Side-chain swaps in a nanobody directed at a CinA C-terminal domain

The target is a CinA C-terminal domain-containing protein from Actinomycetota, possibly a single domain of it: MSVVSQEAVEAMALGVCDLLGADVSVAVSGAAGPYPHEGQEPGTVWMATNVTGDVESFKVLFPFDRAQIRQFTVITVLNALRKRLESPRETF

The starting binder is a nanobody (VHH): QVQLVESGGGLVQPRGSLRLSCAASGFTVSDYLMSWYRQAPGKEREMVSTIAPLVDLTNYSDSVKGRFTISRDNAKNTVYLHMNSLKPEDTAVYYCNAFDGPHDPWGQGTQVTVSS

A model of the two together, with the target as the first chain:
Amino acid sequence: MSVVSQEAVEAMALGVCDLLGADVSVAVSGAAGPYPHEGQEPGTVWMATNVTGDVESFKVLFPFDRAQIRQFTVITVLNALRKRLESPRETF
Amino acid sequence: QVQLVESGGGLVQPRGSLRLSCAASGFTVSDYLMSWYRQAPGKEREMVSTIAPLVDLTNYSDSVKGRFTISRDNAKNTVYLHMNSLKPEDTAVYYCNAFDGPHDPWGQGTQVTVSS
């Protein structure tokens, strides 16, 4: 099973809420190497936010070194959760 | 409506400089991962630079590192790309992108041409 996938990251976000009895969570999974991992380009990160069982997920490509991928991943997924918690989805 | 408008492109000599602007409306640039991409003829679009939401964490592709600087002016709700030491291989259409997870709007692009 691929750990760098939409299905994996959604399952992780749901599973951690069930395990810990939490109402919100985030999960990330990424290909950090200079080479593709399981068909994913290096710097590909799947992210999920879970708010009371309502899971949203997305993919971002960060063509950066490993340290920068980690920093941007944390900020990006937490920002996505923050925006979900602060207001109903912004209208486009 | 959400909108991104790039400007500042043009024709420039090698080793010259340009400043690209990405003016945003309908959302606050500091709430988004803001990025510059470029696409040269016959090539895939590639990320050039990005700035994190809320904080001044920035990154650059290896091809522009040391020559380009991304910045954000929250008062003008605008993101800039300061381009120095330009080379013919920097010739491309430059696009601004905003990303927050579910939303991924793009601008129309601005042409940068570095003469040979």
């Amino acid at each position: 099973m691929s750990v760098v996938s939409q299905e994996a990251v959604e399952a992780m976000a749901l599973g951690v809420c069930d395990l810990l009895g939490a109402d919100v969570s985030v999960a990330v999974s990424g290909a950090a190497g200079p080479y593709p991992h399981e068909g994913q380009e290096p710097g590909t990160v799947w992210m999920a936010t879970n708010v009371t069982g309502d899971v949203e997920s997305f993919k971002v490509l960060f063509p950066f070194d490993r340290a920068q991928i980690r920093q941007f991943t944390v900020i990006t997924v937490l920002n996505a959760l923050r925006k979900r918690l602060e207001s109903p989805r912004e209208t486009f | 409506q959400v909108q991104l408008v790039e400007s500042g492109g043009g024709l420039v000599q090698p080793r010259g400089s340009l400043r690209l602007s990405c003016a945003a409306s309908g959302f606050t640039v500091s709430d988004y991962l803001m990025s510059w991409y470029r696409q040269a003829p016959g090539k895939e679009r590639e990320m050039v630079s990005t700035i994190a939401p809320l904080v001044d964490l920035t990154n650059y592709s290896d091809s522009v590192k040391g020559r380009f600087t991304i910045s954000r002016d929250n008062a003008k709700n605008t993101v800039y790309l300061h381009m120095n030491s330009l080379k013919p291989e920097d010739t491309a259409v430059y696009y601004c992108n905003a990303f927050d997870g579910p939303h991924d709007p793009w601008g129309q692009g601005t042409q940068v041409t570095v003469s040979s």

The site centers on a helical stretch of the target from Gln68 to Lys83, which presents Phe72, Ile75 and Thr76, then Asn79, Arg82 and Lys83. Strands contribute Phe58, Val60 and Phe62, and loops add Pro63, Phe64, Arg89, Glu90 and Phe92.

All structures and binding effects described here are computed, not measured. Numbering runs sequentially along each chain, without an antibody scheme. Swaps are always in the binder, and the residues they touch belong to the target. Each step is made from, and compared with, the parent, the best design so far.

The first step is I51G/D100W. Ile51 in CDR2 only grazes the target's Phe72, while Asp100 in CDR3 lies against Lys83 and forms a salt bridge with it. The variant is predicted to bind far worse. Gly51 still grazes Phe72, and Trp100 merely brushes Asn79 and Lys83. The lost charge pair is a likely cause, though glycine may also loosen CDR2.

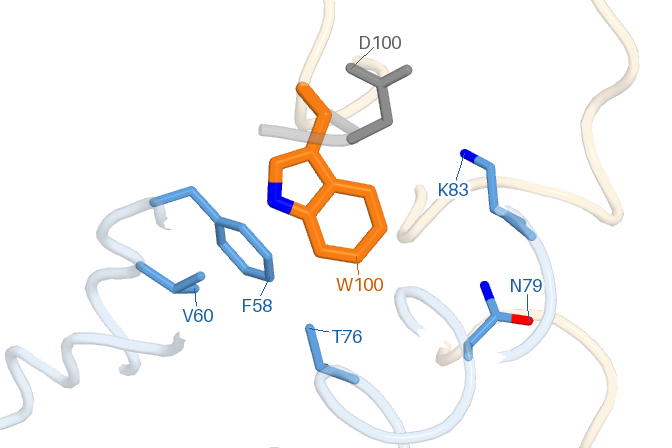
D100W near target Asn79 and Lys83, with the old binder laid onto the new pose, the old side chain gray, the new one orange and target residues blue. Only one of the repeated predictions is pictured each time, with dashes for its possible hydrogen bonds; the text counts only contacts that most of the models share.

Next comes D31L/L33I/L57W. In CDR1, Asp31 pairs with the target's Arg82 and hydrogen-bonds through its backbone to Asn79, and Leu33 rests on Phe62 and Phe72. Leu57 in CDR2 covers Gln71 and Phe72. The modelled interaction gets much weaker. No reliable pose emerges, so the lost charge cannot be weighed against the two changes of shape.

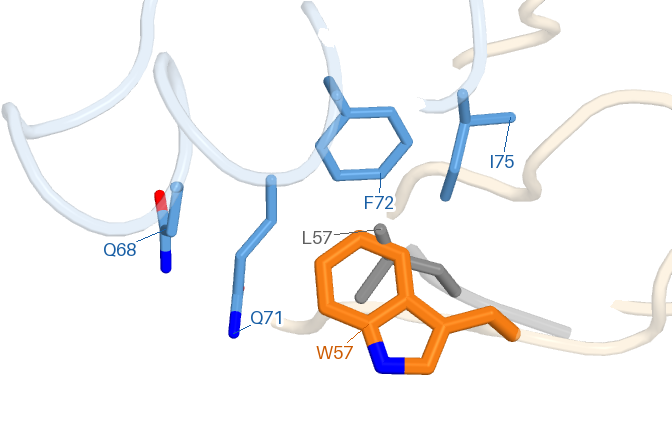
L57W with target Gln68, Gln71, Phe72 and Ile75.

L33V/G101L shortens the leucine on the target's Phe62 and Phe72 and replaces a CDR3 glycine that skims Phe58. This pair is computed to be strongly unfavorable. Val33 touches Phe72 and Thr76 but misses Phe62, and Leu101 finds no lasting partner. The binder's Phe99 trades Phe58 for Phe62, and its Asp100 packs less closely against Lys83, suggesting that CDR3 has shifted.

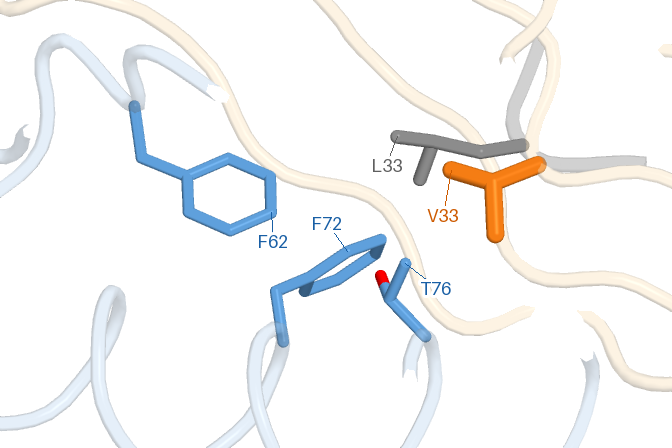
L33V with target Phe62, Phe72 and Thr76.

L33H/G101I revisits the same leucine and glycine. It underperforms in silico. His33 sits on the target's Phe72 and gains a hydrogen bond to Thr76, but it too misses Phe62, and Ile101 makes no steady contact. The binder's Phe99 leaves Phe58 and Thr76, and Asp100 again loses its packing on Lys83. The new bond apparently cannot pay for these losses.

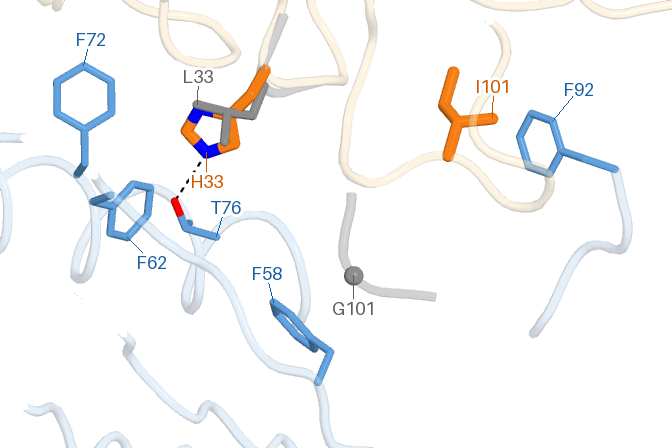
L33H/G101I with target Phe58, Phe62, Phe72, Thr76 and Phe92.

D31E/D100L alters both aspartates that pair with the target's Arg82 and Lys83. Predicted binding is far worse. The complex has no dependable pose. Leucine cannot form a salt bridge, and glutamate holds its charge farther out, so both pairings may suffer.

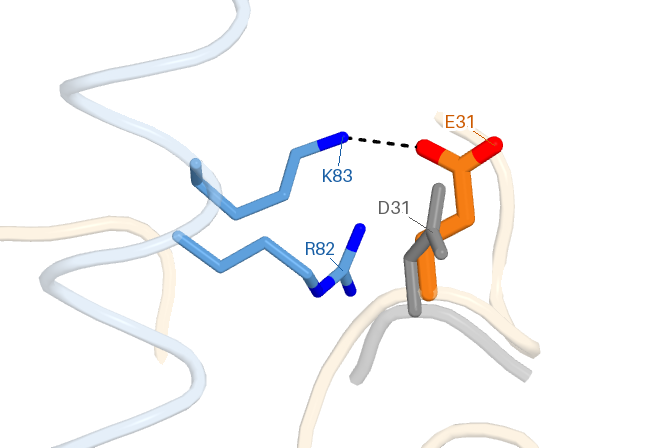
D31E with target Arg82 and Lys83.

In D31G/G101A, the partner of the target's Arg82 loses its side chain, and the glycine beside Phe58 gains a methyl group. The modelled interaction weakens sharply. Gly31 keeps the backbone bond to Asn79 but has no salt bridge, and Ala101 touches nothing consistently. The binder's Phe99 leaves Thr76, and Asp100 exchanges packing on Lys83 for a backbone hydrogen bond. All three replacements of Gly101 so far coincide with disturbed neighbors, hinting that the loop needs glycine's flexibility.

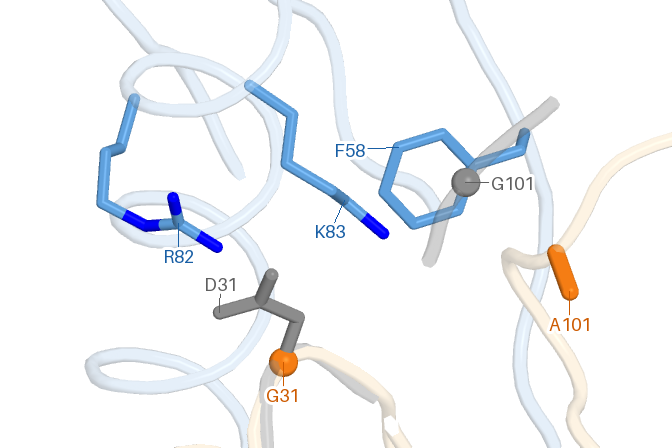
D31G/G101A with target Phe58, Arg82 and Lys83.

T58S/P102F changes a CDR2 threonine that lightly touches the target's Gln68 and Phe72, and a CDR3 proline resting on Arg89. The result is predicted to bind better and becomes the parent. Ser58 hardly meets the target, while Phe102 lies on Arg89, where an aromatic face suits the flat, charged guanidinium group. The binder's His103 gains a hydrogen bond to the backbone of Glu90. In the framework, Met47 moves from Phe64 to Phe62 and Ser61 reaches Pro63. Either swap could underlie these adjustments.

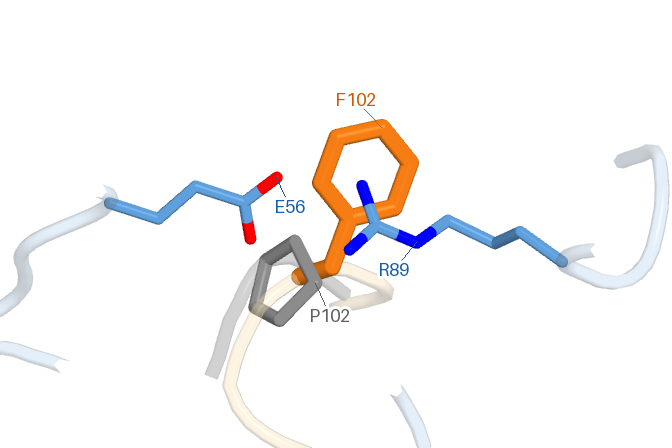
P102F with target Glu56 and Arg89.

L54F/L57F/F102Y modifies the residues lying on the target's Arg82, on Gln71 and Phe72, and on Arg89, respectively. The combination is computed to be unfavorable. Phe54 stays on Arg82, and Phe57 adds Ile75. Tyr102 abandons Arg89 to pack against Glu56, Ala80 and Arg84, hydrogen-bonding to Thr49 and the Ala80 backbone. Meanwhile the binder's His103 loses its bond to Glu90. The hydroxyl may draw CDR3 into a poorer position despite the new contacts.

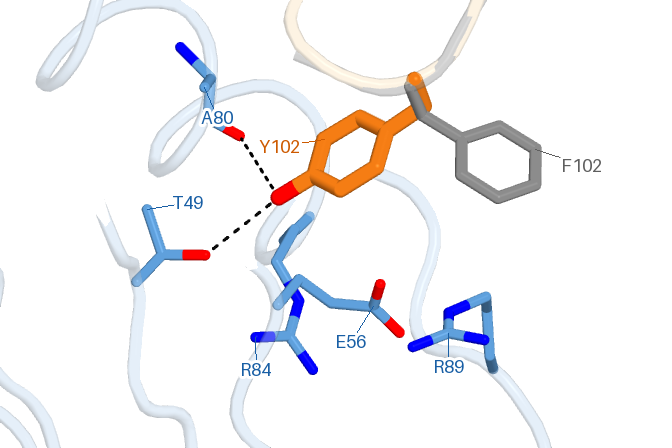
F102Y with target Thr49, Glu56, Ala80, Arg84 and Arg89.

L33F/L57R replaces two leucines that both lie on the target's Phe72, the second also on Gln71. This design underperforms badly in silico. Its pose is too uncertain to read, but a larger ring might crowd Phe72, and arginine brings charge to a mostly nonpolar patch.

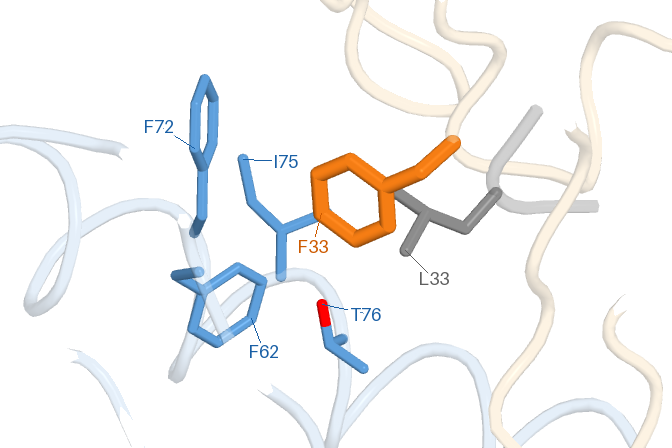
L33F with target Phe62, Phe72, Ile75 and Thr76.

L57I/F102E follows, changing the leucine on the target's Gln71 and Phe72 and the ring on Arg89. The modelled interaction gets weaker. Ile57 keeps only Phe72. Glu102 forms a salt bridge with Arg89 but also sits near the target's Glu56, whose like charge may offset the benefit.

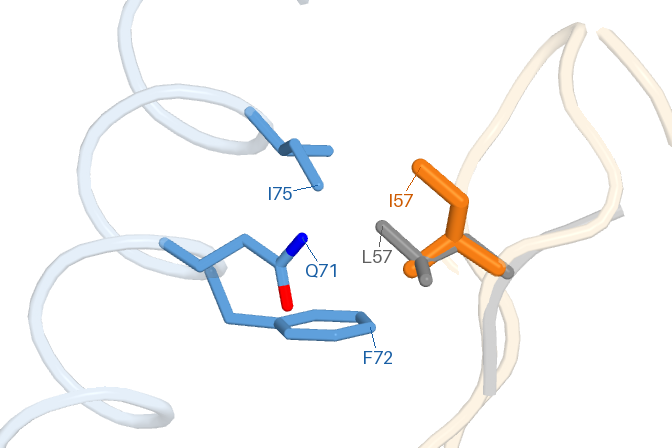
L57I with target Gln71, Phe72 and Ile75.

N59D/D100E/H103Y involves three polar contacts. Asn59 in CDR2 hydrogen-bonds to the target's Gln68 while packing on it, Phe64 and Phe72. Asp100 pairs with Lys83, and His103 touches Arg89, Glu90 and Phe92, bonding to the Glu90 backbone. The variant is predicted to bind much worse. Asp59 keeps the packing without the hydrogen bond, and neither Glu100 nor Tyr103 holds a steady contact. Retaining the charge at 100 does not, in this combination, retain the salt bridge.

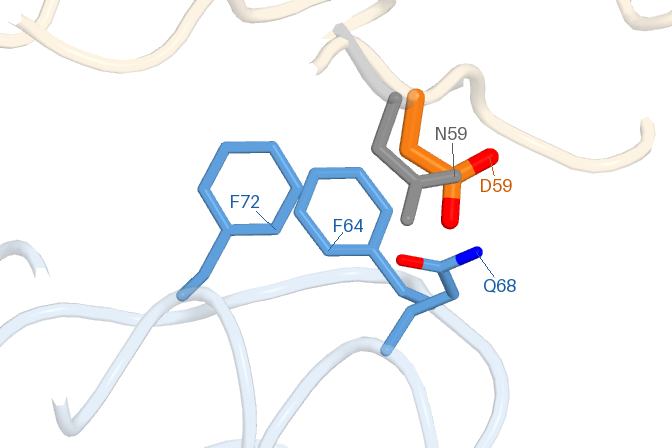
N59D with target Phe64, Gln68 and Phe72.

D56N/L57F combines a CDR2 aspartate that has no steady partner with the leucine on the target's Gln71 and Phe72. Predicted binding is about unchanged, and the parent stays. Asn56 remains unengaged, and Phe57 again adds Ile75. A phenyl ring seems tolerated here, which points to L54F or F102Y as the source of the earlier loss.

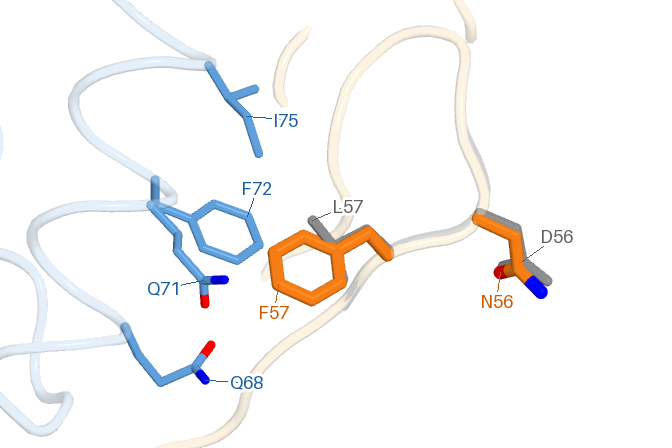
D56N/L57F with target Gln68, Gln71, Phe72 and Ile75.

G26V/F27L/N59S alters two CDR1 residues that graze the target's Phe92, with Phe27 also brushing Glu90, and the asparagine bonded to Gln68. It outperforms the parent in silico and replaces it. Val26 now packs against Phe92, while Leu27 remains peripheral. Ser59 keeps the Gln68 hydrogen bond and the contacts with Phe64 and Phe72, and the binder's Met47 regains Phe64. Added nonpolar contact and a more compact hydrogen-bonding group are both plausible contributors.

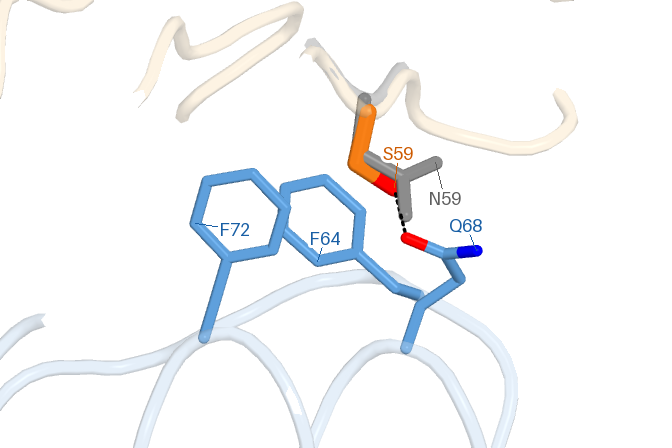
N59S with target Phe64, Gln68 and Phe72.

D31Y/L54I/S58T changes the aspartate and leucine that meet the target's Arg82, and restores threonine where serine skims Gln68 and Phe72. These swaps are computed to be highly unfavorable. Tyr31 keeps only the backbone bond to Asn79, and Ile54 just grazes that residue, so both lose Arg82, probably a major cost. Thr58 gains a backbone hydrogen bond to Gln68, but the framework contacts with Phe62 and Pro63 gained alongside T58S disappear.

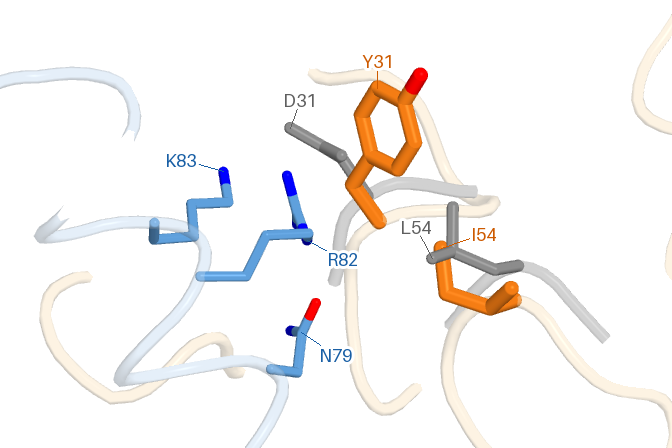
D31Y/L54I with target Asn79, Arg82 and Lys83.

P53F/S59M/G101W enlarges a CDR2 proline on the target's Ile75 and Asn79, the serine bonded to Gln68, and the glycine near Phe58 and Ala80. The modelled interaction is far weaker. No trustworthy pose results, so crowding and altered loop shapes are only possible explanations.

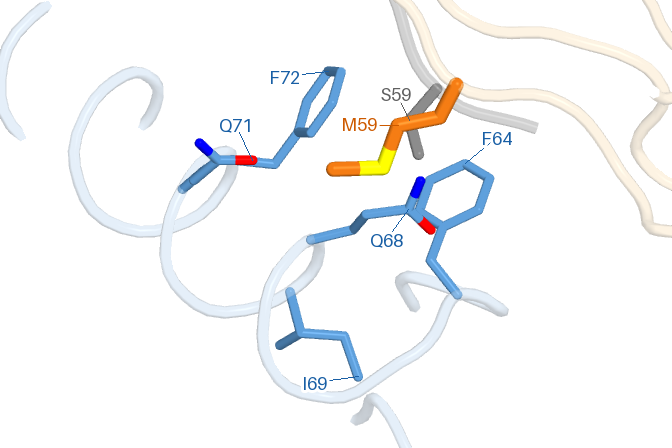
S59M with target Phe64, Gln68, Ile69, Gln71 and Phe72.

V55G/S59N/H103R changes a CDR2 valine without steady contacts, the serine on the target's Phe64, Gln68 and Phe72, and the histidine spanning Arg89, Glu90 and Phe92. It is predicted to bind worse. Gly55 stays unengaged, and Asn59 bonds to Gln68. Arg103 keeps Phe92 and the Glu90 backbone bond but leaves Arg89, perhaps repelled. The binder's Tyr32 loses a hydrogen bond to Lys83, and its Met47 again loses Phe64, consistent with serine at 59 leaving it more room.

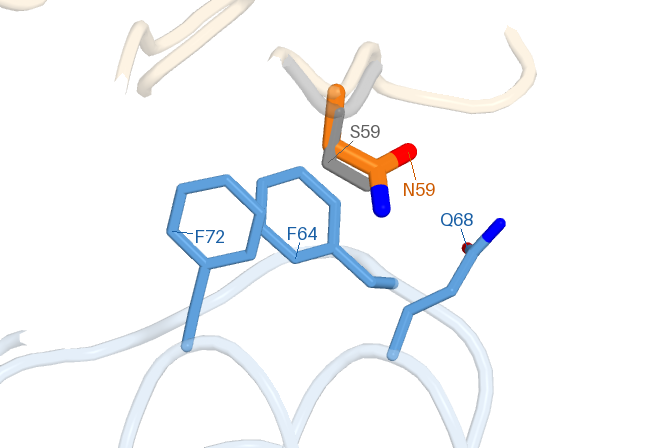
S59N with target Phe64, Gln68 and Phe72.

The best design overall carries G26V/F27L/T58S/N59S/P102F. It is predicted to bind far better than the start, with a confidently modelled interface: QVQLVESGGGLVQPRGSLRLSCAASVLTVSDYLMSWYRQAPGKEREMVSTIAPLVDLSSYSDSVKGRFTISRDNAKNTVYLHMNSLKPEDTAVYYCNAFDGFHDPWGQGTQVTVSS

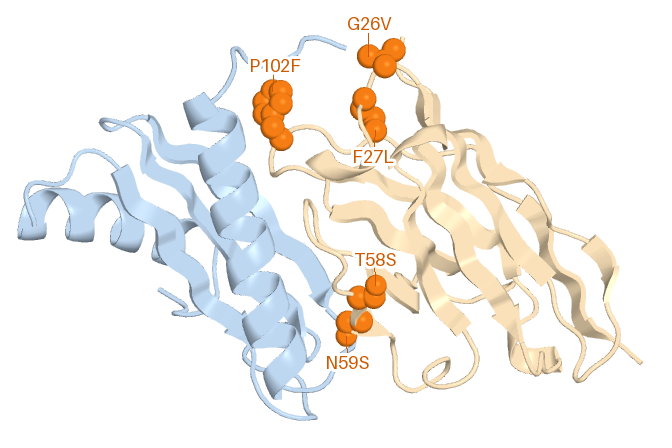
The final complex, with the target pale blue, the binder pale orange and side chains that differ from the start as orange spheres.

Although no swap was tested alone, the predictions favor close, largely nonpolar cover for the target's Phe62, Phe64, Phe72 and Ile75, supplied by the binder's Leu33, Met47, Thr50, Ala52, Pro53 and Leu57. Position 57 appears to accept phenylalanine too. The binder's Phe99 covers Phe58, Val60 and Thr76. The target's Arg82 and Lys83 are best met by aspartates at 31 and 100, with Leu54 alongside Arg82, and its Gln68 by a small, neutral hydrogen-bonding residue at 59. Around the target's Arg89, Glu90 and Phe92, the favored binder residues are phenylalanine at 102, histidine at 103 and valine at 26.

The predictions argue against replacing either salt-bridging aspartate, even with glutamate, reshaping Leu33, adding a side chain at 101, or placing an acid at 102 near the target's Glu56. They also give no support to gaining a new hydrogen bond at the expense of established contacts.